Biochemist: What is the starting design, and how does it sit? The target is a Citrus 25S rRNA (uridine-N(3))-methyltransferase BMT5-like domain-containing protein, possibly just one domain of it, and the binder is a nanobody, with both numbered sequentially along the chain.

Target: METETEKWSNHYSSKQRILLVGEGDFSFSLCLAREFGFAHNMVATCLDTQETIANKYSNAVDNVRELEERGCLVFYGVDAMQMSQHFFLRTHKFDRVIYNFPHVGFIFRENSYCQIQLNKELVKGFLRNAKLLLKEENGEIHVTHKEGDPYNKWELVKKAEKIGLTLQEVVPFCKQDYPGYDNKRAQGYLSDAPFHIGDSSTYKFRLFPQNGK

Starting nanobody: DVQLVESGGGLVQPGGSLRLSCAASGRTISTDSVGWFRQAPGKAREFVVAILGNGRTIDAVSLEGRFTISRDNAKNTVYLQINSLRPEDTAVYYCASVPGSSSSGGLFNSGLAYWGQGTLVTVSS

Folding the sequences together gives this model.
Amino acid sequence: METETEKWSNHYSSKQRILLVGEGDFSFSLCLAREFGFAHNMVATCLDTQETIANKYSNAVDNVRELEERGCLVFYGVDAMQMSQHFFLRTHKFDRVIYNFPHVGFIFRENSYCQIQLNKELVKGFLRNAKLLLKEENGEIHVTHKEGDPYNKWELVKKAEKIGLTLQEVVPFCKQDYPGYDNKRAQGYLSDAPFHIGDSSTYKFRLFPQNGK
Amino acid sequence: DVQLVESGGGLVQPGGSLRLSCAASGRTISTDSVGWFRQAPGKAREFVVAILGNGRTIDAVSLEGRFTISRDNAKNTVYLQINSLRPEDTAVYYCASVPGSSSSGGLFNSGLAYWGQGTLVTVSS
């Protein structure tokens, strides 16, 4: 017998309406869903088609099955840069919009001008779309992003501020806070070296900033 | 051939109610995920409400619970009950059906769904 009791996983509550953007193998969404027990307020999305996901990630089919069993909606083929036009998403406003490690894929070298511009366009398009899907009063957009060169050149905070979002908080990202999340498994053929916990932070943006404590 | 036929549309006053039907032929839709969508003139099609194969219902939060979906398996038919109608509800309403009981993604992937022709609902001001 499931209960109405609110459950928390780090920054996220089972009572929040949560949109997860750009999922790979859906292990982050599944981590939240497992900690909540049920996931009826969650919508998890990825860019790839269902067929592509099944071929690309060995564990994605099982992860999605469990997500849906827990009540999470899973949508494929959702482009973060156009998602505000998605016929389901546009009928909703979210308490949290989450995009971990946005990246266009390795088309050019990571520090090249062309690669950085592609990633800047992704982040810009995502923020514009996420803003439109955000609850005005208490909604937050969370972007987990690597620190340092060349990631500082993406100008994430500047881009958010240009469209009227305010940086509310930056917290260090700790992968161990999310049991089962495995961004390396999501990229079996394109795996990067593990990154340091101190190399990444979650940037929290709001439409209407809240005063400090 | 699989056909979905919507009916029950028409002219209704604001504040009124209307019940739309989506009757299926050519396949049994009792375990399909079935959704209602709408398209107002000059606007993109949008999601209204769905019933998944496992019986779970999903509705568009922006519609404030005014839209209710139900299923009558004996008639191979899905219904949309629309209450407290407003002028902005004026649209062509479509039903769509996707085989398979568990995948919400299939319902929103138009390449895998059977669609009806639509029925017009007009809410006069």

Structural biologist: All structures and effects on binding here are computed predictions, not laboratory measurements. The binder's framework residues F37 and F47 and its CDR3 residue F108 gather around an aromatic patch formed by target F75, F87 and F88. In CDR2, I58 lies against target L73 and F88, while R56 hydrogen-bonds to the backbone of target G71. Framework residues 60 to 62 meet target T91 and H92. In CDR3, S104 hydrogen-bonds to target E68 and V74, and G105 to target V74.

Biochemist: What happens with S102P+F108A, both in CDR3?

Structural biologist: The variant is inferior to the start by the score. Binder S102 has no stable contact to lose, but alanine at 108 removes the ring touching target F75, F87 and F88. The variant cannot be placed reliably. Lost aromatic packing is a plausible cause, though proline may also alter the loop.

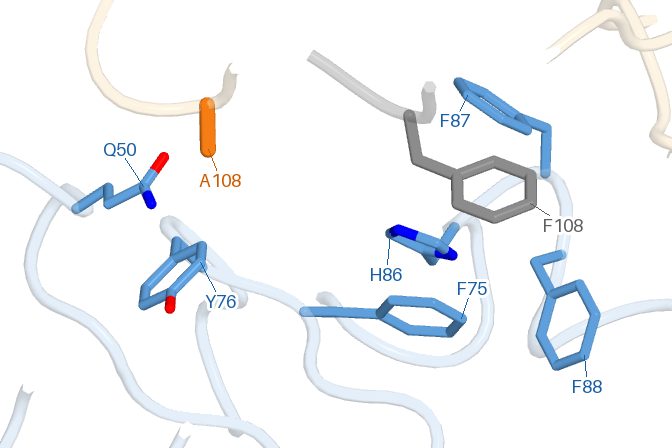
F108A is overlaid on the earlier pose near target F75, F87 and F88, with the old side chain gray, the new one orange and target residues blue. Only one of the repeated predictions is pictured each time, with dashes for its possible hydrogen bonds; the description keeps to bonds found in a majority of the models.

Biochemist: And R56Q+S104V?

Structural biologist: The modelled interaction gets weaker, and no dependable pose emerges. Glutamine is shorter than arginine and may not reach the backbone of target G71, while valine lacks the hydroxyl that serine offers target V74. Either loss could matter.

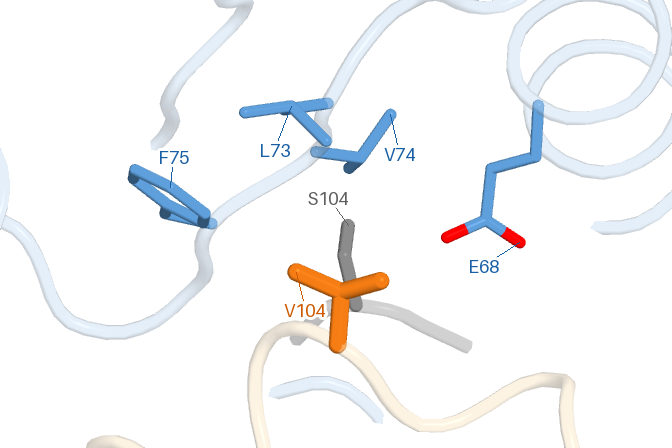
S104V is overlaid on the earlier pose beside target E68, L73, V74 and F75.

Biochemist: What about R56Q+G105V?

Structural biologist: This is also inferior by the score, so the start remains the running best. Binder G105 makes a backbone hydrogen bond with target V74, and a branched valine might disfavor the necessary geometry. The new placement is uncertain, however, and R56Q could contribute.

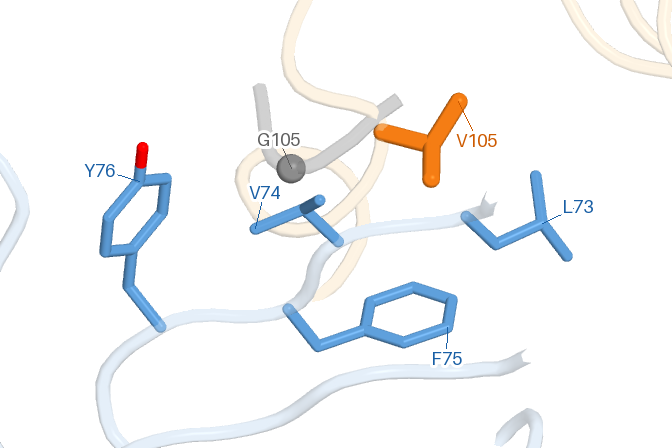
G105V is shown with target L73, V74, F75 and Y76.

Biochemist: How does I58L+S110P fare?

Structural biologist: The modelled interaction gets stronger, and both mutations enter the running best. Leucine keeps the hydrophobic contacts with target L73 and F88. In CDR3, proline rests against target F87, where serine had no lasting contact. Binder R56 also gains target L73, and binder F108 gains target H86, although hydrogen bonds from binder F47 to target F87 and from binder S104 and G105 to target V74 disappear. Added packing may outweigh those bonds, but neither mutation can take sole credit.

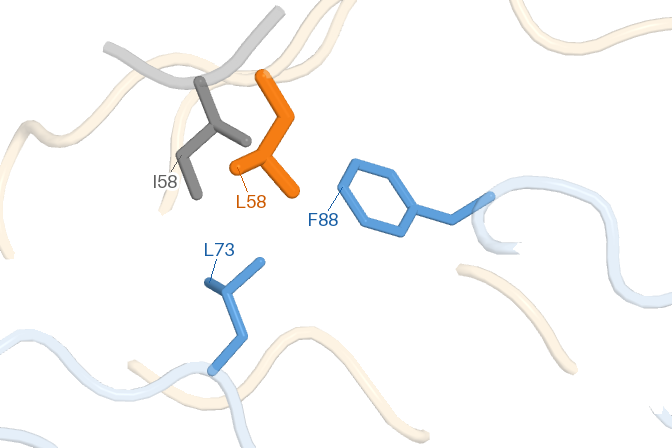
I58L is shown with target L73 and F88.

Biochemist: What does F108V do by itself?

Structural biologist: It is far inferior to the running best by the score. Phenylalanine touches target F75, H86, F87 and F88, whereas valine holds no consistent contact. Binder L107 now meets target F87 without making up the difference. Since valine is hydrophobic too, this patch probably needs the reach and flat face of the ring.

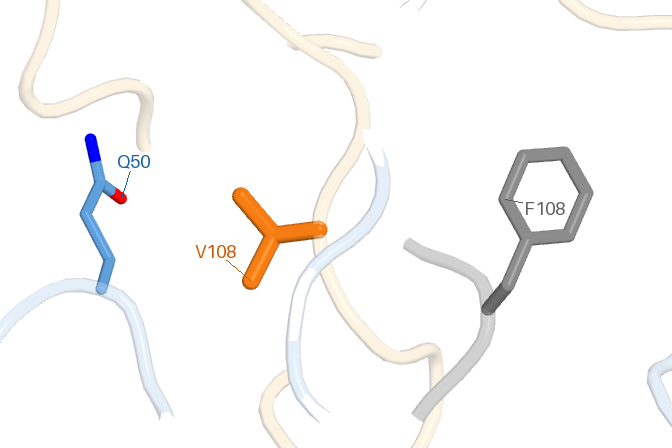
F108V is shown with target Q50, with the old binder overlaid on the new pose.

Biochemist: And L52Y+S104R, spanning CDR2 and CDR3?

Structural biologist: The modelled interaction gets much weaker. In the running best, binder L52 only grazes target L73, and binder S104 sits against target F75. Both replacements are larger and could crowd that strand, but there is no trustworthy pose to confirm it.

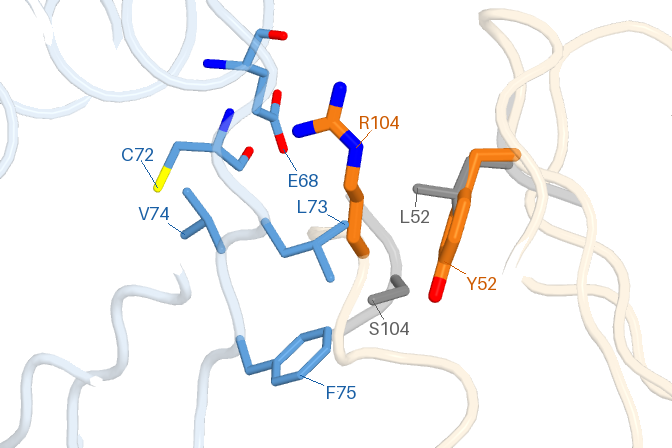
L52Y+S104R is overlaid on the earlier pose near target E68, L73, V74 and F75.

Biochemist: What comes of S104T+G105E?

Structural biologist: By the score it is far inferior, and its placement is unresolved. Binder S104 and G105 lie along the target strand from V74 to Y76, the glycine only brushing it. Threonine keeps a hydroxyl but adds a branch, and glutamate brings bulk and charge beside largely nonpolar side chains. Either might fit poorly.

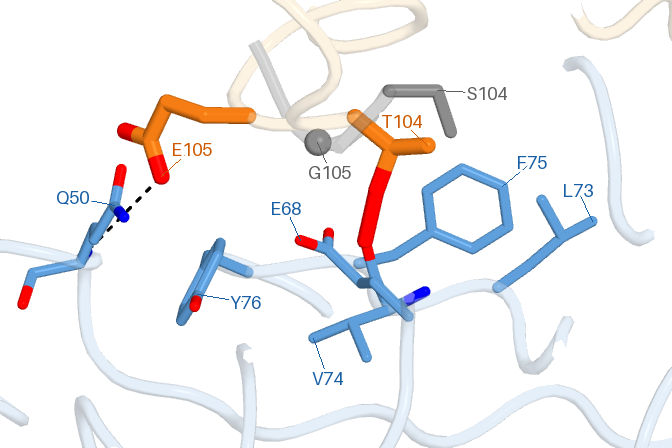
S104T+G105E is shown with target E68, V74, F75 and Y76.

Biochemist: How about R56V+F108V?

Structural biologist: That gives a much weaker modelled interaction, with no reliable arrangement. Binder R56 bonds to the backbone of target H40 and G71, which a valine side chain cannot do. F108V is already very costly alone, so this trial says little about position 56.

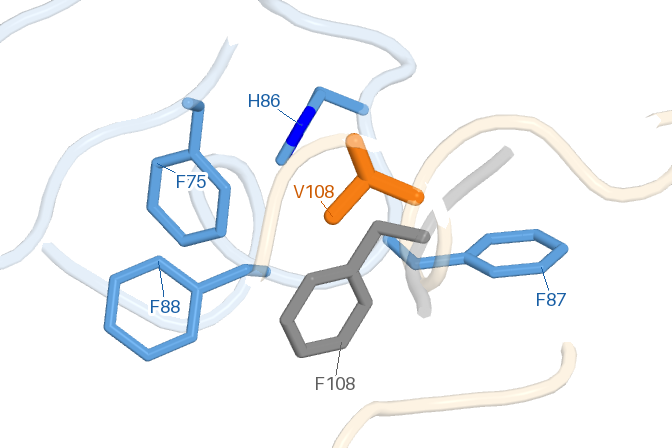
F108V is shown with target F75, H86, F87 and F88.

Biochemist: What is the result of S102G+F108Y?

Structural biologist: It is far inferior by the score. Glycine removes the side chain with which binder S102 now hydrogen-bonds to target E68. Tyrosine keeps the ring at 108 but adds a hydroxyl that may be hard to bury among the target's phenylalanines. The pose is uncertain, and the two effects cannot be separated.

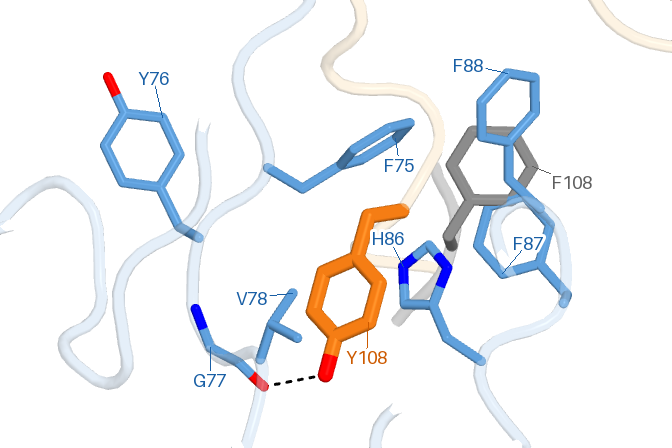
F108Y is shown with target F75, Y76, H86, F87 and F88.

Biochemist: And G105Y+F108L?

Structural biologist: The modelled interaction again gets much weaker, leaving no credible pose. Leucine offers the target's aromatic patch no ring, and tyrosine puts a large one where glycine skims target V74, F75 and Y76. Both lost packing and crowding are possible.

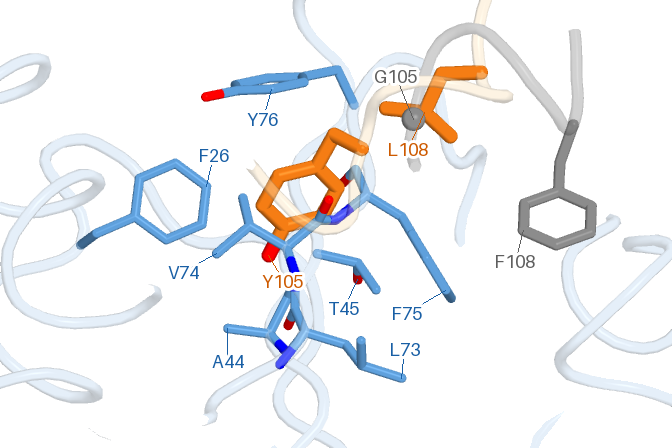
G105Y+F108L is overlaid on the earlier pose near target L73, V74, F75 and Y76.

Biochemist: What does G106S do in CDR3?

Structural biologist: The design is essentially unchanged by the score, so the mutation is not kept. Neither residue has a steady partner on the target. Binder S103 gains a backbone hydrogen bond to target Q50 and a contact with target Y76, without any clear benefit.

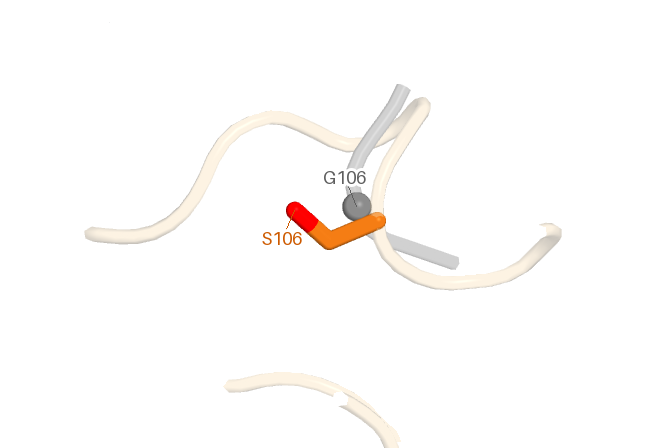
G106S is shown with no target residue near enough to draw.

Biochemist: How does G100A+S104P turn out?

Structural biologist: It is superior by the score and becomes the running best. Binder position 100, in CDR3, has no stable contact before or after. At 104, serine's contact with target F75 gives way to proline's light touch on target E68. Binder F47 also loses target F87, and binder R56 loses target L73. These contacts do not explain the gain. Both mutations restrict the backbone, so they might steady the loop.

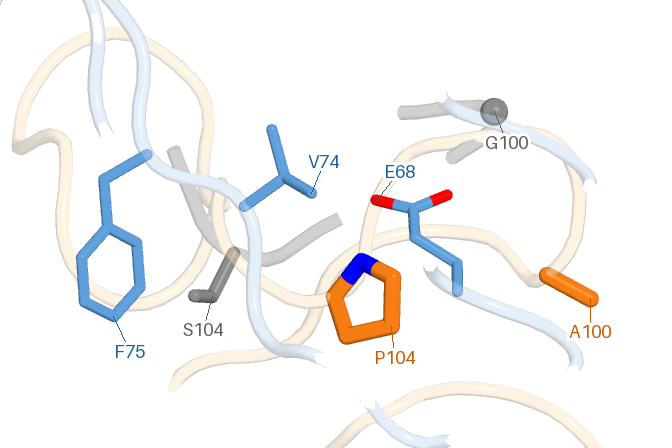
G100A+S104P is shown with target E68, V74 and F75.

Biochemist: What about L52T+D59S, both in CDR2?

Structural biologist: The modelled interaction gets much weaker. Threonine loses leucine's faint contact with target L73, while serine retains the backbone hydrogen bond from position 59 to target H92. Binder L58 also comes away from target F88. That suggests a shift in CDR2, though the contact changes seem modest for so large a drop.

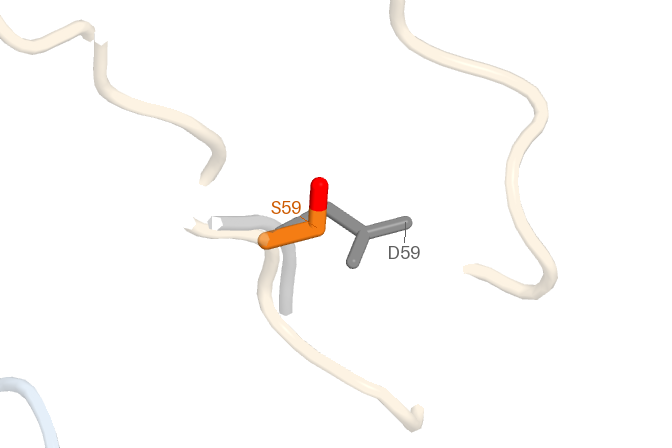
D59S is shown with no target residue within drawing range.

Biochemist: And D59T+N109L?

Structural biologist: This pair is far inferior by the score and cannot be positioned with confidence. Binder D59 bonds to target H92 through its backbone, and N109 in CDR3 scarcely reaches target Y76, so direct contacts explain little. These side chains may help shape the binder's own loops.

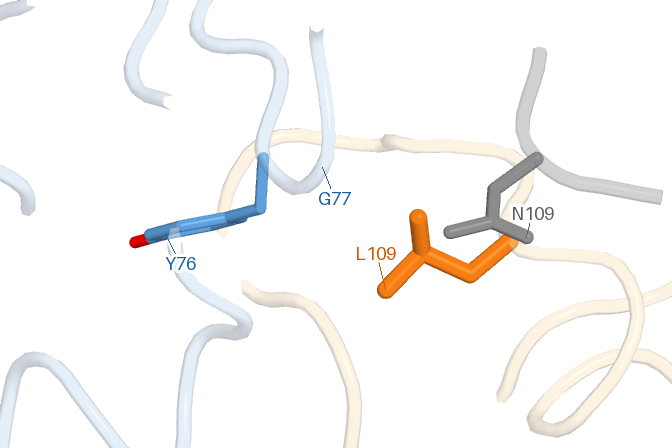
N109L is shown with target Y76 and G77.

Biochemist: What follows from R56G+G105H?

Structural biologist: A much weaker modelled interaction, without a settled pose. Glycine removes the arginine side chain that rests on target H40 and bonds to the backbone of target H40 and G71. Histidine adds bulk beside target V74 and F75. As with valine, glutamate and tyrosine, position 105 may lack room, but each of those trials includes another mutation.

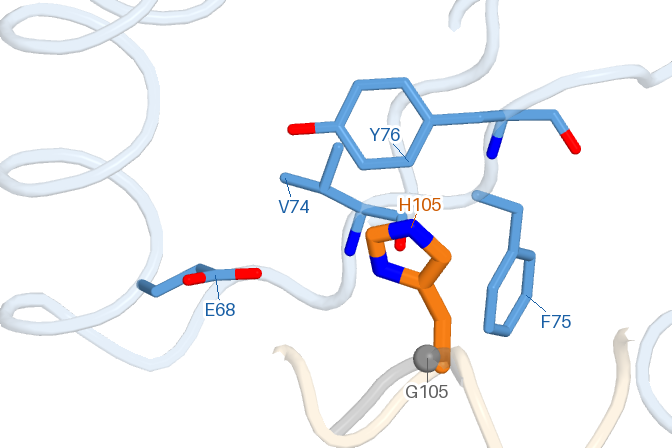
G105H is overlaid on the earlier pose beside target E68, V74, F75 and Y76.

Biochemist: How does S103P+P110A compare?

Structural biologist: It is inferior by the score. Binder S103 hydrogen-bonds to target E68, whereas proline, lacking a donor, merely lies against it. Alanine at 110 gives up a light contact with target F87. Binder N109 gains a hydrogen bond to the backbone of target Y76, but binder L58 and F108 lose target F88 and H86, respectively. The losses apparently count for more.

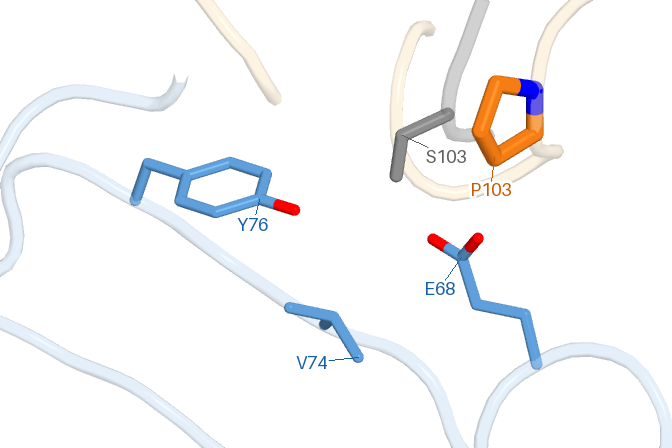
S103P is shown with target E68, V74 and Y76.

Biochemist: What does G106S do on the present running best?

Structural biologist: The modelled interaction gets stronger, and the mutation is kept. Neither glycine nor serine engages the target consistently, so contacts offer no explanation. The same mutation is neutral before G100A+S104P, which suggests that its effect depends on the surrounding loop.

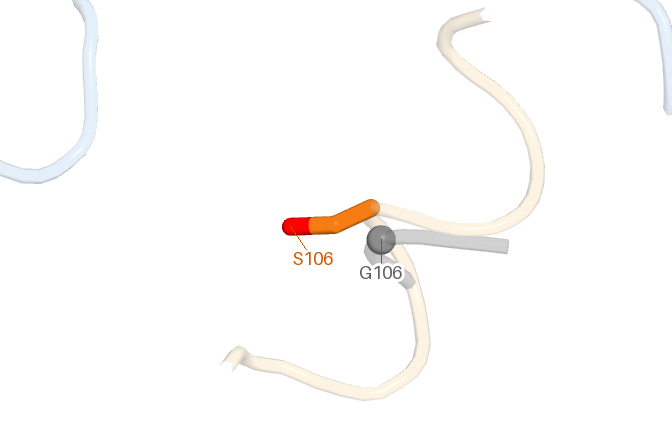
G106S is shown with no target residue close enough to include.

Biochemist: Which design is best overall?

Structural biologist: The one carrying I58L+G100A+S104P+G106S+S110P. It is far superior to the start by the score, and its interface is predicted with moderate confidence.

Final nanobody: DVQLVESGGGLVQPGGSLRLSCAASGRTISTDSVGWFRQAPGKAREFVVAILGNGRTLDAVSLEGRFTISRDNAKNTVYLQINSLRPEDTAVYYCASVPASSSPGSLFNPGLAYWGQGTLVTVSS

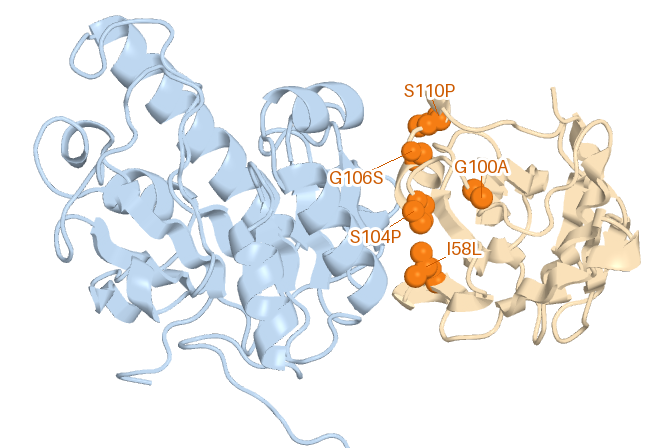
The whole final complex is shown with the target pale blue, the binder pale orange and side chains that differ from the start as orange spheres.

Biochemist: So what does this target want from a binder?

Structural biologist: The predictions favor hydrophobic cover for its aromatic patch. The clearest case is phenylalanine at binder 108, against target F75, H86, F87 and F88. Around it, binder F37 and P110 meet target F87, binder F47 meets target F88 and T91, and binder L58 spans target L73 and F88.

At the edges, the favored design uses a long hydrogen-bond donor, binder R56, for the backbone of target H40 and G71, and a small hydroxyl side chain, binder S103, for target E68. Binder residues 59 to 61 hold target T91 and H92 through packing and backbone bonds. In CDR3, the predictions also favor A100 and P104 together, then S106, despite little direct contact.

They argue most directly against shrinking binder F108. Less certainly, because the mutations come in pairs, they disfavor adding a side chain at binder G105, shortening R56, or replacing L52, D59 or S103.